Editing a minibinder against HisF

The target was the imidazole glycerol phosphate synthase subunit HisF from Pseudomonadota, possibly a single domain of it.

Target sequence: MTTPRELVNSFYESIIKGDMELYQSIIHDDYEVSVPANRGVLSGTYGREKVLNEVFPTVVGKLNLEDFTFCKNFKIMCEDENWIVVICEAEGTSISGERYDQTYAHLFSFQDEKIRRLIEFQDTALADRALWGNDTPFVEPDKPFTY

Starting binder sequence: GEKVVRRYVVLLLADDDDDDDKKQIRIFRMVDGKAKLVYDSKDDDSDISDDELKKVLALFKAKLGDKQFGVFNVVVEDDD

Modelled complex:
């Protein structure tokens, strides 16, 4: 039986190691990532296929992966029956040469012993300046953000 | 002239289909700042030339080492 805390730990392990097998094993078939920004390259809710085929490759393609750490550290700030809230820090550079020392707030929900949803808050001013620049087009979400 | 630089993201994914390999390769070309799928090992559909695919796969294999799965950035540079 895999607990919510174990799933959260595995999520960050998979991203740190680039372990796509672990990542794919812990996310639900109906996995969603929501970015609750009103304007930005990412804005809205992205289903599992769009995350793997567009969101994740676009982000990775903007980073110097050899210099980038997606999760320098993280801390579970609170949790209840349905949600775990994490603050985590990333550091490194984008392909533009800018520092992308991002801080995330991640809200995880769970279903069927898998991660069902991730809501990702971040420093959007930093993302626009350092990661996206002026020439990254909008990534169309599957649906608007709701909580 | 200016050096031509093309950036790719390569995903080496697990494949749970019982009738296929346990691994799947997806290659994305960075076009206008976004990732565009150009090759999928489980799909006959391809938006990448054979010559370019060989270059990307060679560079990817050099980065792969002993890993069974992963995420990789690949940069193809031509001198003209």
């Amino acid at each position: 039986m895999t607990t919510p805390r174990e799933l959260v730990n595995s999520f960050y392990e998979s991203i740190i190691k680039g372990d796509m097998e672990l990542y794919q094993s812990i996310i639900h078939d109906d996995y969603e990532v929501s970015v609750p920004a009103n304007r930005g390259v990412l804005s809205g809710t992205y289903g599992r296929e769009k995350v793997l085929n567009e969101v994740f490759p676009t982000v990775v393609g903007k980073l110097n992966l050899e210099d980038f750490t997606f999760c320098k550290n993280f801390k579970i700030m609170c949790e209840d029956e349905n949600w775990i809230v994490v603050i985590c820090e990333a550091e490194g550079t984008s392909i533009s040469g800018e520092r992308y020392d991002q801080t995330y707030a991640h809200l995880f929900s769970f279903q069927d012993e898998k991660i069902r949803r991730l809501i990702e808050f971040q420093d959007t001013a930093l993302a626009d300046r350092a990661l996206w620049g002026n020439d990254t087009p909008f990534v169309e979400p599957d649906k608007p953000f709701t909580y | 002239g200016e050096k031509v630089v093309r950036r790719y993201v390569v995903l080496l994914l697990a494949d749970d289909d019982d009738d296929d390999d346990k691994k799947q390769i997806r290659i994305f070309r960075m076009v206008d700042g976004k990732a565009k799928l150009v090759y999928d090992s489980k799909d006959d559909d391809s938006d990448i030339s054979d010559d370019e695919l060989k270059k990307v796969l060679a560079l990817f294999k050099a980065k792969l080492g002993d890993k069974q799965f992963g995420v990789f950035n690949v940069v193809v540079e031509d001198d003209d």

All structures and binding outcomes described here were computed, not measured.

The first variant carried L12I, L13Q, D32N and A35K, and was predicted to bind worse than the starting design. Binder L13 had rested against target M20 and Q24, whereas the more polar glutamine kept only Q24. The new K35 formed a salt bridge with target E54, but binder K34 lost its own, so the charge pair merely changed hands. Binder positions 12 and 32 remained peripheral. The pose also shifted, and no single edit could be blamed.

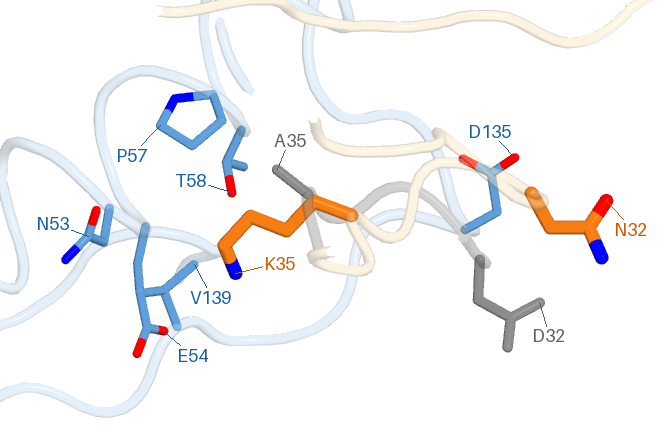
Binder edits A35K and D32N near target E54, P57, T58 and D135, with old side chains in gray, new ones in orange and target residues in blue. In every panel, a dashed line is a polar contact in that particular model; only those that persist from model to model count as bonds in the text.

With V9L, L13Q, F28I and D32E, the binder was expected to be far weaker than the start, and it could not be placed reliably on the target. Binder V9 and F28 had both leaned on target P57 from neighboring strands. Their replacements were still hydrophobic but differently shaped, which may have spoiled that fit.

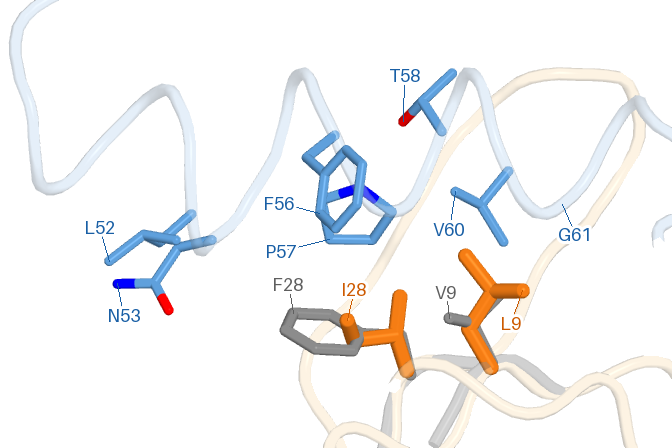
V9L and F28I overlaid on the earlier pose, beside target N53, P57 and V60.

L13W, A14S, A35P and V71I together were predicted to bind far worse. Binder W13 lost target M20, and S14 lost the backbone hydrogen bond to target Q24. Proline, which has no backbone NH to donate, gave up the bond from binder position 35 to target T58. I71 retained the contacts of the original valine, although binder L11 came away from target F56. The damage may have been cumulative.

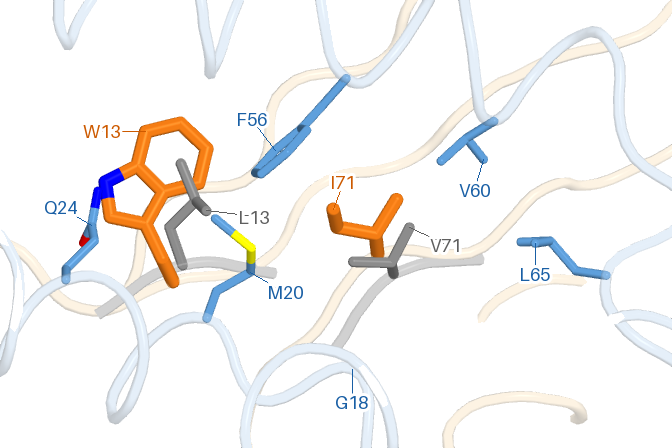
V71I and L13W with target M20, Q24, F56 and V60.

Pairing L11R with F28N gave what was expected to be a much weaker binder. No dependable pose emerged. In the starting design, binder L11 lay against target F56, and binder F28 covered target N53 and P57. A charged arginine and a small amide were probably poor substitutes on this largely nonpolar surface.

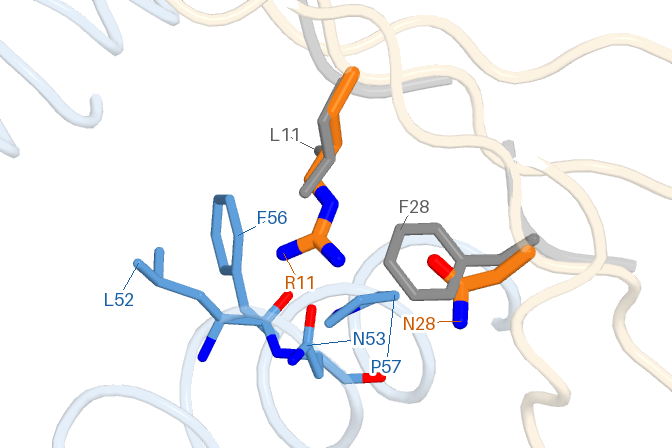
L11R and F28N superimposed on the earlier pose, near target N53, F56 and P57.

The variant with R26Q and A35N was predicted to bind about as well as the start, which remained the best design so far. Binder Q26 lost the arginine's salt bridge to target E49 and only grazed N53. Binder N35 hydrogen-bonded to the backbone of target P57, while the bond to T58 disappeared. In the shifted pose, binder R7 reached the backbone of target G61 and L63, and binder K23 paired with target E21, plausibly offsetting the losses.

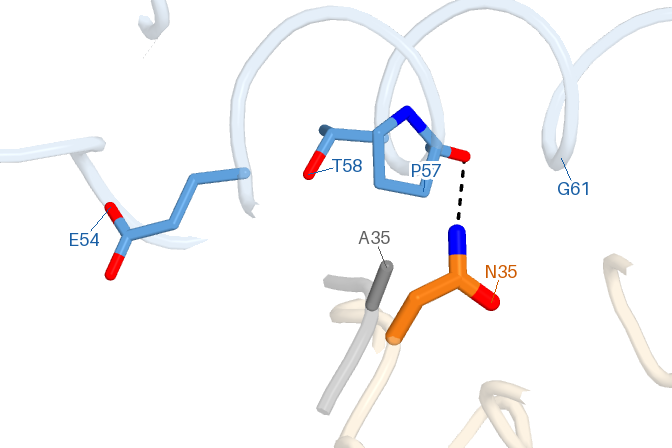
A35N among target E54, P57, T58 and G61.

Next came L12Y, F28H, K34E and A35Y, a combination predicted to bind far worse. Reversing the charge at binder position 34 removed the salt bridge to target E54, along with contacts to F138 and V139. Binder H28 and Y35 made hydrogen bonds to target N53 and G61 respectively, but binder M30 lost its packing on G61, as did V71 on target F56. The new polar contacts apparently did not make up the difference.

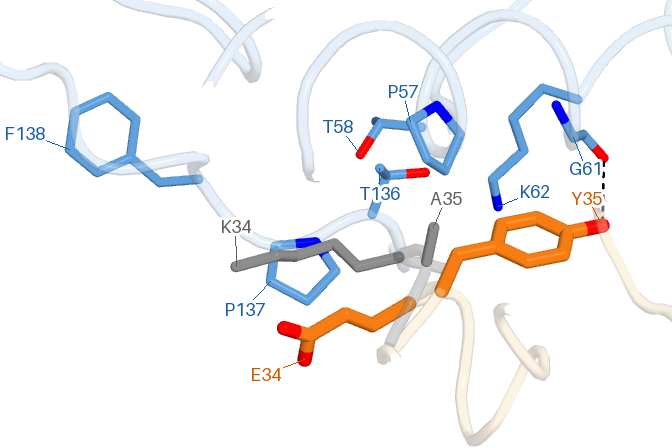
K34E and A35Y beside target P57, G61, P137 and F138.

R7Y with R26Q was expected to make a far weaker binder, and left the binding mode unresolved. Binder R7 had touched target I95, and R26 had paired with target E49. Since R26Q had been tolerated in a variant where R7 gained hydrogen bonds, replacing both arginines may have removed that means of compensation.

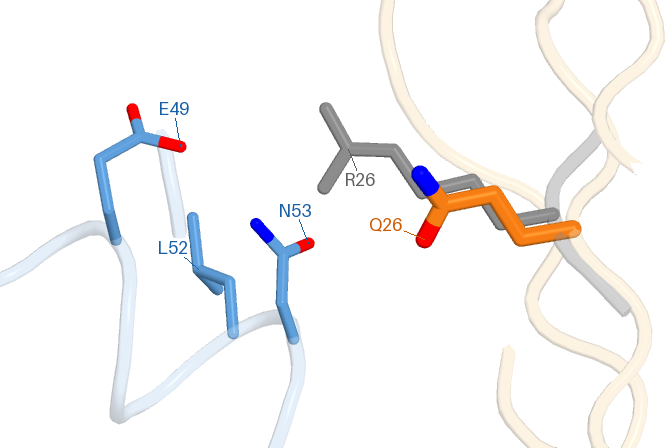
R26Q with target E49, L52 and N53.

A variant combining R7Q, V9A, L13M and A35R was predicted to bind much worse. It had no trustworthy pose from which to read new contacts. Alanine at binder position 9 would offer less surface to target P57 and V60, and arginine at 35 would add bulk beside target T58, but neither effect was isolated.

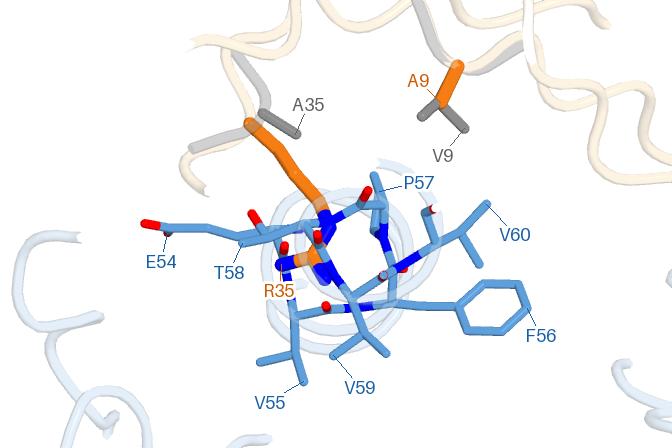
A35R and V9A laid onto the earlier pose, near target E54, P57, T58 and V60.

Introducing R26Y and F28W made the expected binding far weaker, with no settled placement on the target. Tyrosine removed the positive charge facing target E49, while tryptophan enlarged the ring over target N53 and P57. These binder positions lay side by side on one face of the second strand, so crowding was a possible cause.

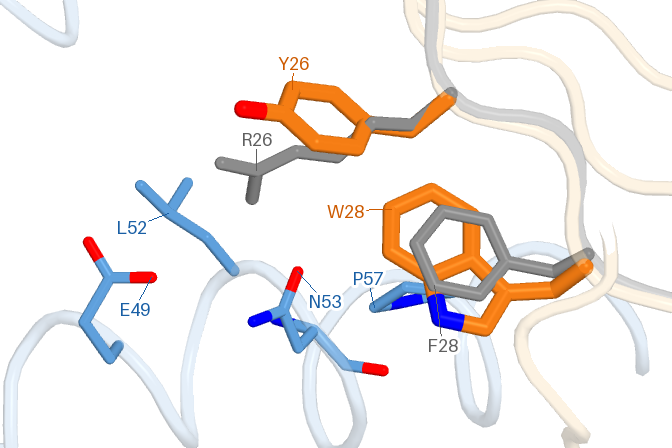
F28W and R26Y on the earlier pose, with target E49, N53 and P57.

The set R26L, F28A, G33Y and F69T was predicted to bind far worse, and its pose was uncertain. It stripped the binder of the charge that met target E49 and the rings that met target P57 and E21. It also put a large side chain on binder loop residue G33, near target K62 and T136, where there may have been little room.

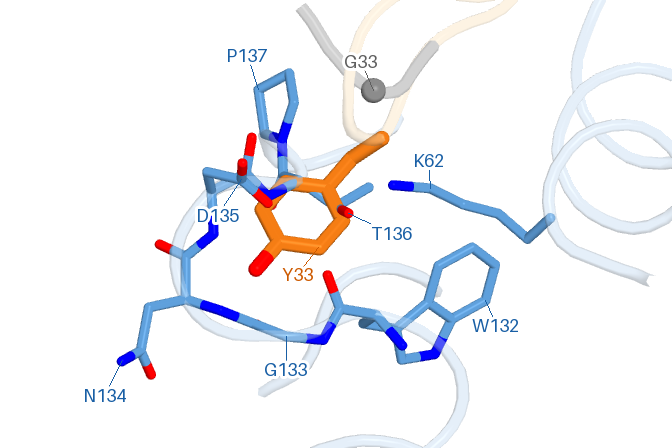
G33Y overlaid on the earlier pose, near target K62, D135, T136 and P137.

For L11F, A14N, F28N and V71W, the prediction was a much weaker binder. No reliable complex was obtained. Binder L11 and V71 had shared target F56, and enlarging both could have overfilled that patch. The variant also lacked the binder's F28 ring, which offered an equally plausible explanation.

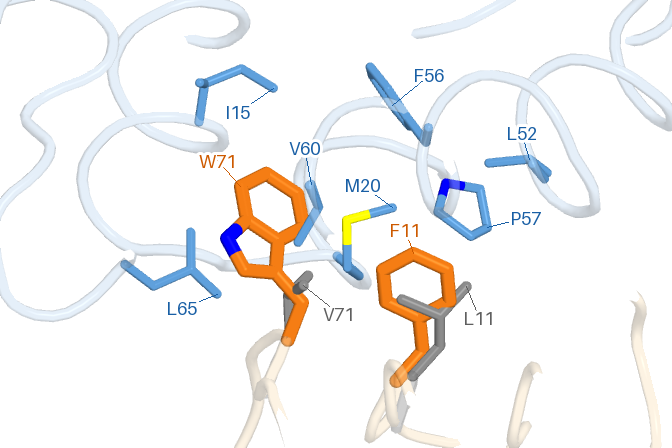
V71W and L11F around target M20, F56 and V60.

V9T and R26Q yielded a variant predicted to bind far worse, without a well-defined pose. Threonine resembles valine in shape, but would bring a hydroxyl against the nonpolar target residues P57 and V60. The earlier tolerance of R26Q cast suspicion on V9T, although that comparison was imperfect because A35N had also been present then.

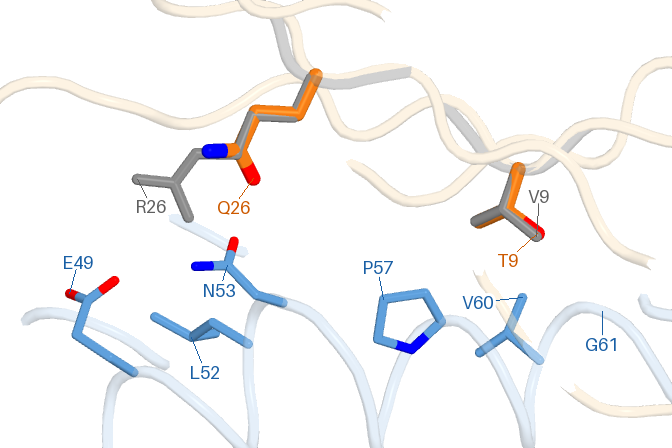
V9T and R26Q superimposed on the earlier pose, with target E49, N53, P57 and V60.

The variant carrying A14K and N73V was predicted to bind better than the start. Binder K14 kept the alanine's packing on target E21 and its backbone hydrogen bond to Q24. Binder V73 stayed against target L65 but gave up the asparagine's hydrogen bonds to the backbone of V60 and L63, while binder R7 gained bonds to the backbone of target G61 and L63. Valine suits both a strand and a leucine neighbor, and lysine may have complemented the acidic E21, so either edit could have helped. Both were carried forward in the new best design so far.

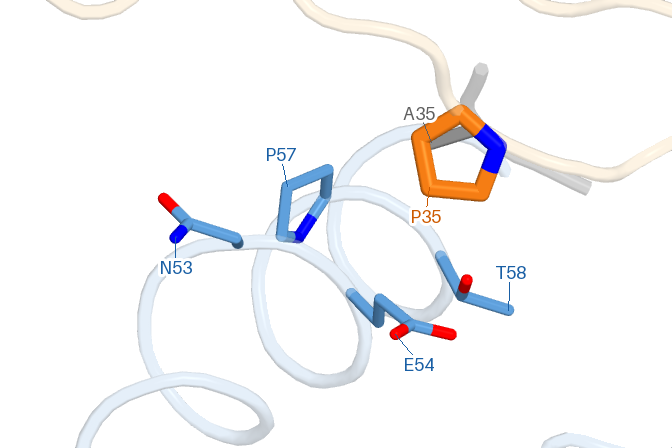
N73V's predecessor figure



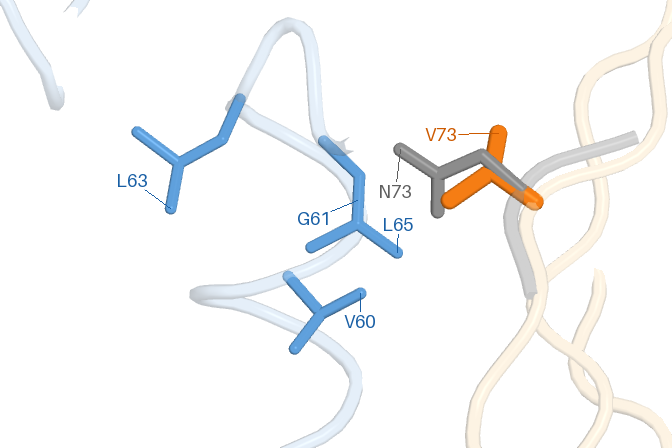
N73V beside target V60, G61, L63 and L65.

Adding V9I, K34Y, K63H and G70M to that design left predicted binding about the same. Binder I9 held on to target P57 and touched G61 instead of V60. Binder Y34 kept only target P137, losing the salt bridge to E54, and binder H63 lost the one to target E66. Binder M70 made no lasting contact, and V71 left target M20 and F56. Gains elsewhere, including a salt bridge from binder K23 to target E21 and packing of binder M30 on target K62, may have balanced this. The edits were not kept.

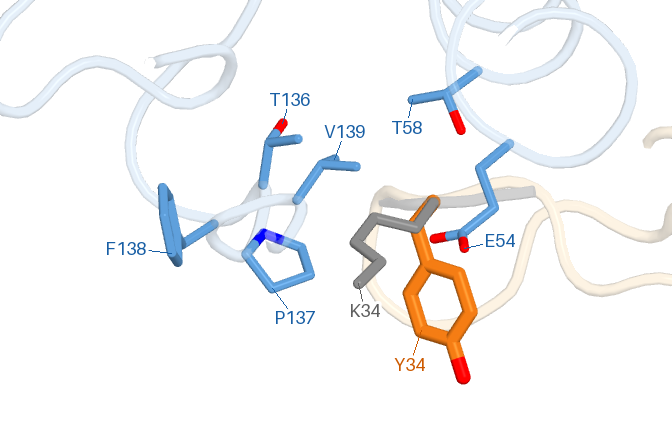
K34Y with target E54, P137, F138 and V139.

With D16E, D21G, K34R and D78T, the binder was expected to be stronger than the best design so far. The longer binder E16 preserved the salt bridge to target R48 and added packing on Q24. D21G removed a binder carboxylate close to target E21, probably easing repulsion. Binder R34 retained the lysine's contacts with target E54, P137, F138 and V139 and also reached T136. Binder position 78 had no persistent contact before or after, and binder G33 lost a backbone hydrogen bond to target K62. The edits were all kept, though their contributions could not be separated.

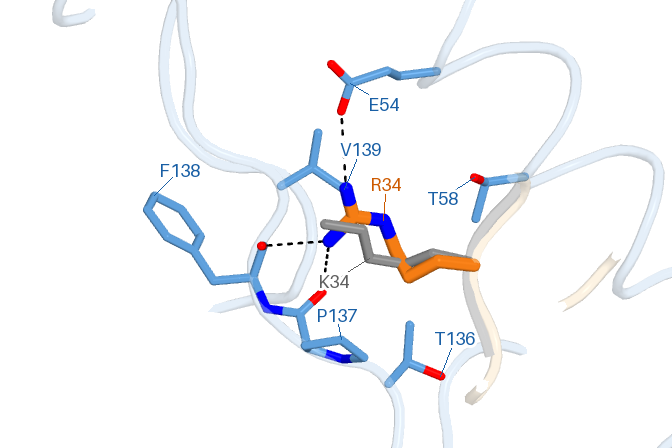
K34R against target E54, T136, P137, F138 and V139.

This variant was the best overall. It carried A14K, D16E, D21G, K34R, N73V and D78T, had a confidently modelled interface, and was predicted to bind far better than the start.

Final binder sequence: GEKVVRRYVVLLLKDEDDDDGKKQIRIFRMVDGRAKLVYDSKDDDSDISDDELKKVLALFKAKLGDKQFGVFVVVVETDD

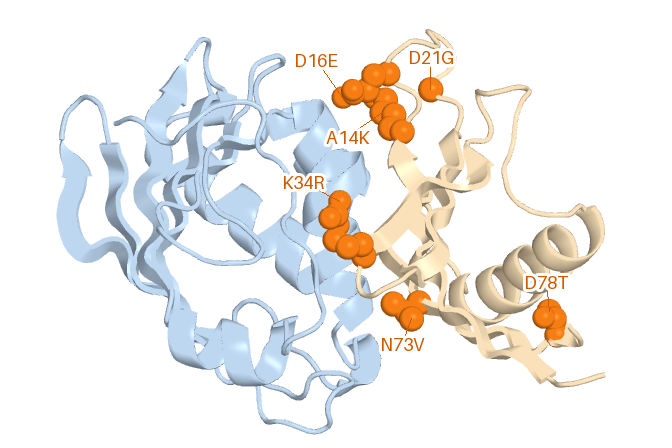
The whole final complex, with the target in pale blue, the binder in pale orange and side chains that differ from the start as orange spheres.

Against this target, the predictions favored a sheet with a closely fitted hydrophobic face. Binder V9, L11, F28 and V71 covered target F56, P57 and V60, flanked by binder L13 on target M20, M30 on G61 and V73 on L65. Nonpolar, beta-branched side chains appeared to suit binder position 9, where isoleucine was tolerated. Alanine at binder position 35 allowed a backbone hydrogen bond to target T58, though a variant with asparagine there held level.

Around that face, the predictions favored long, complementary charged side chains: binder E16 for target R48, R26 for E49, R34 for E54 and the nearby loop, and K63 for E66, with binder R7 bonding to the target backbone and no acid crowding target E21. Some of these salt bridges could be lost when other contacts formed. The hydrophobic center seemed less forgiving, since every variant that altered binder L11, L13 or F28 was predicted to bind worse, albeit always alongside other edits. On balance, the predictions favored refining the edges while avoiding added polarity or large size changes in the center.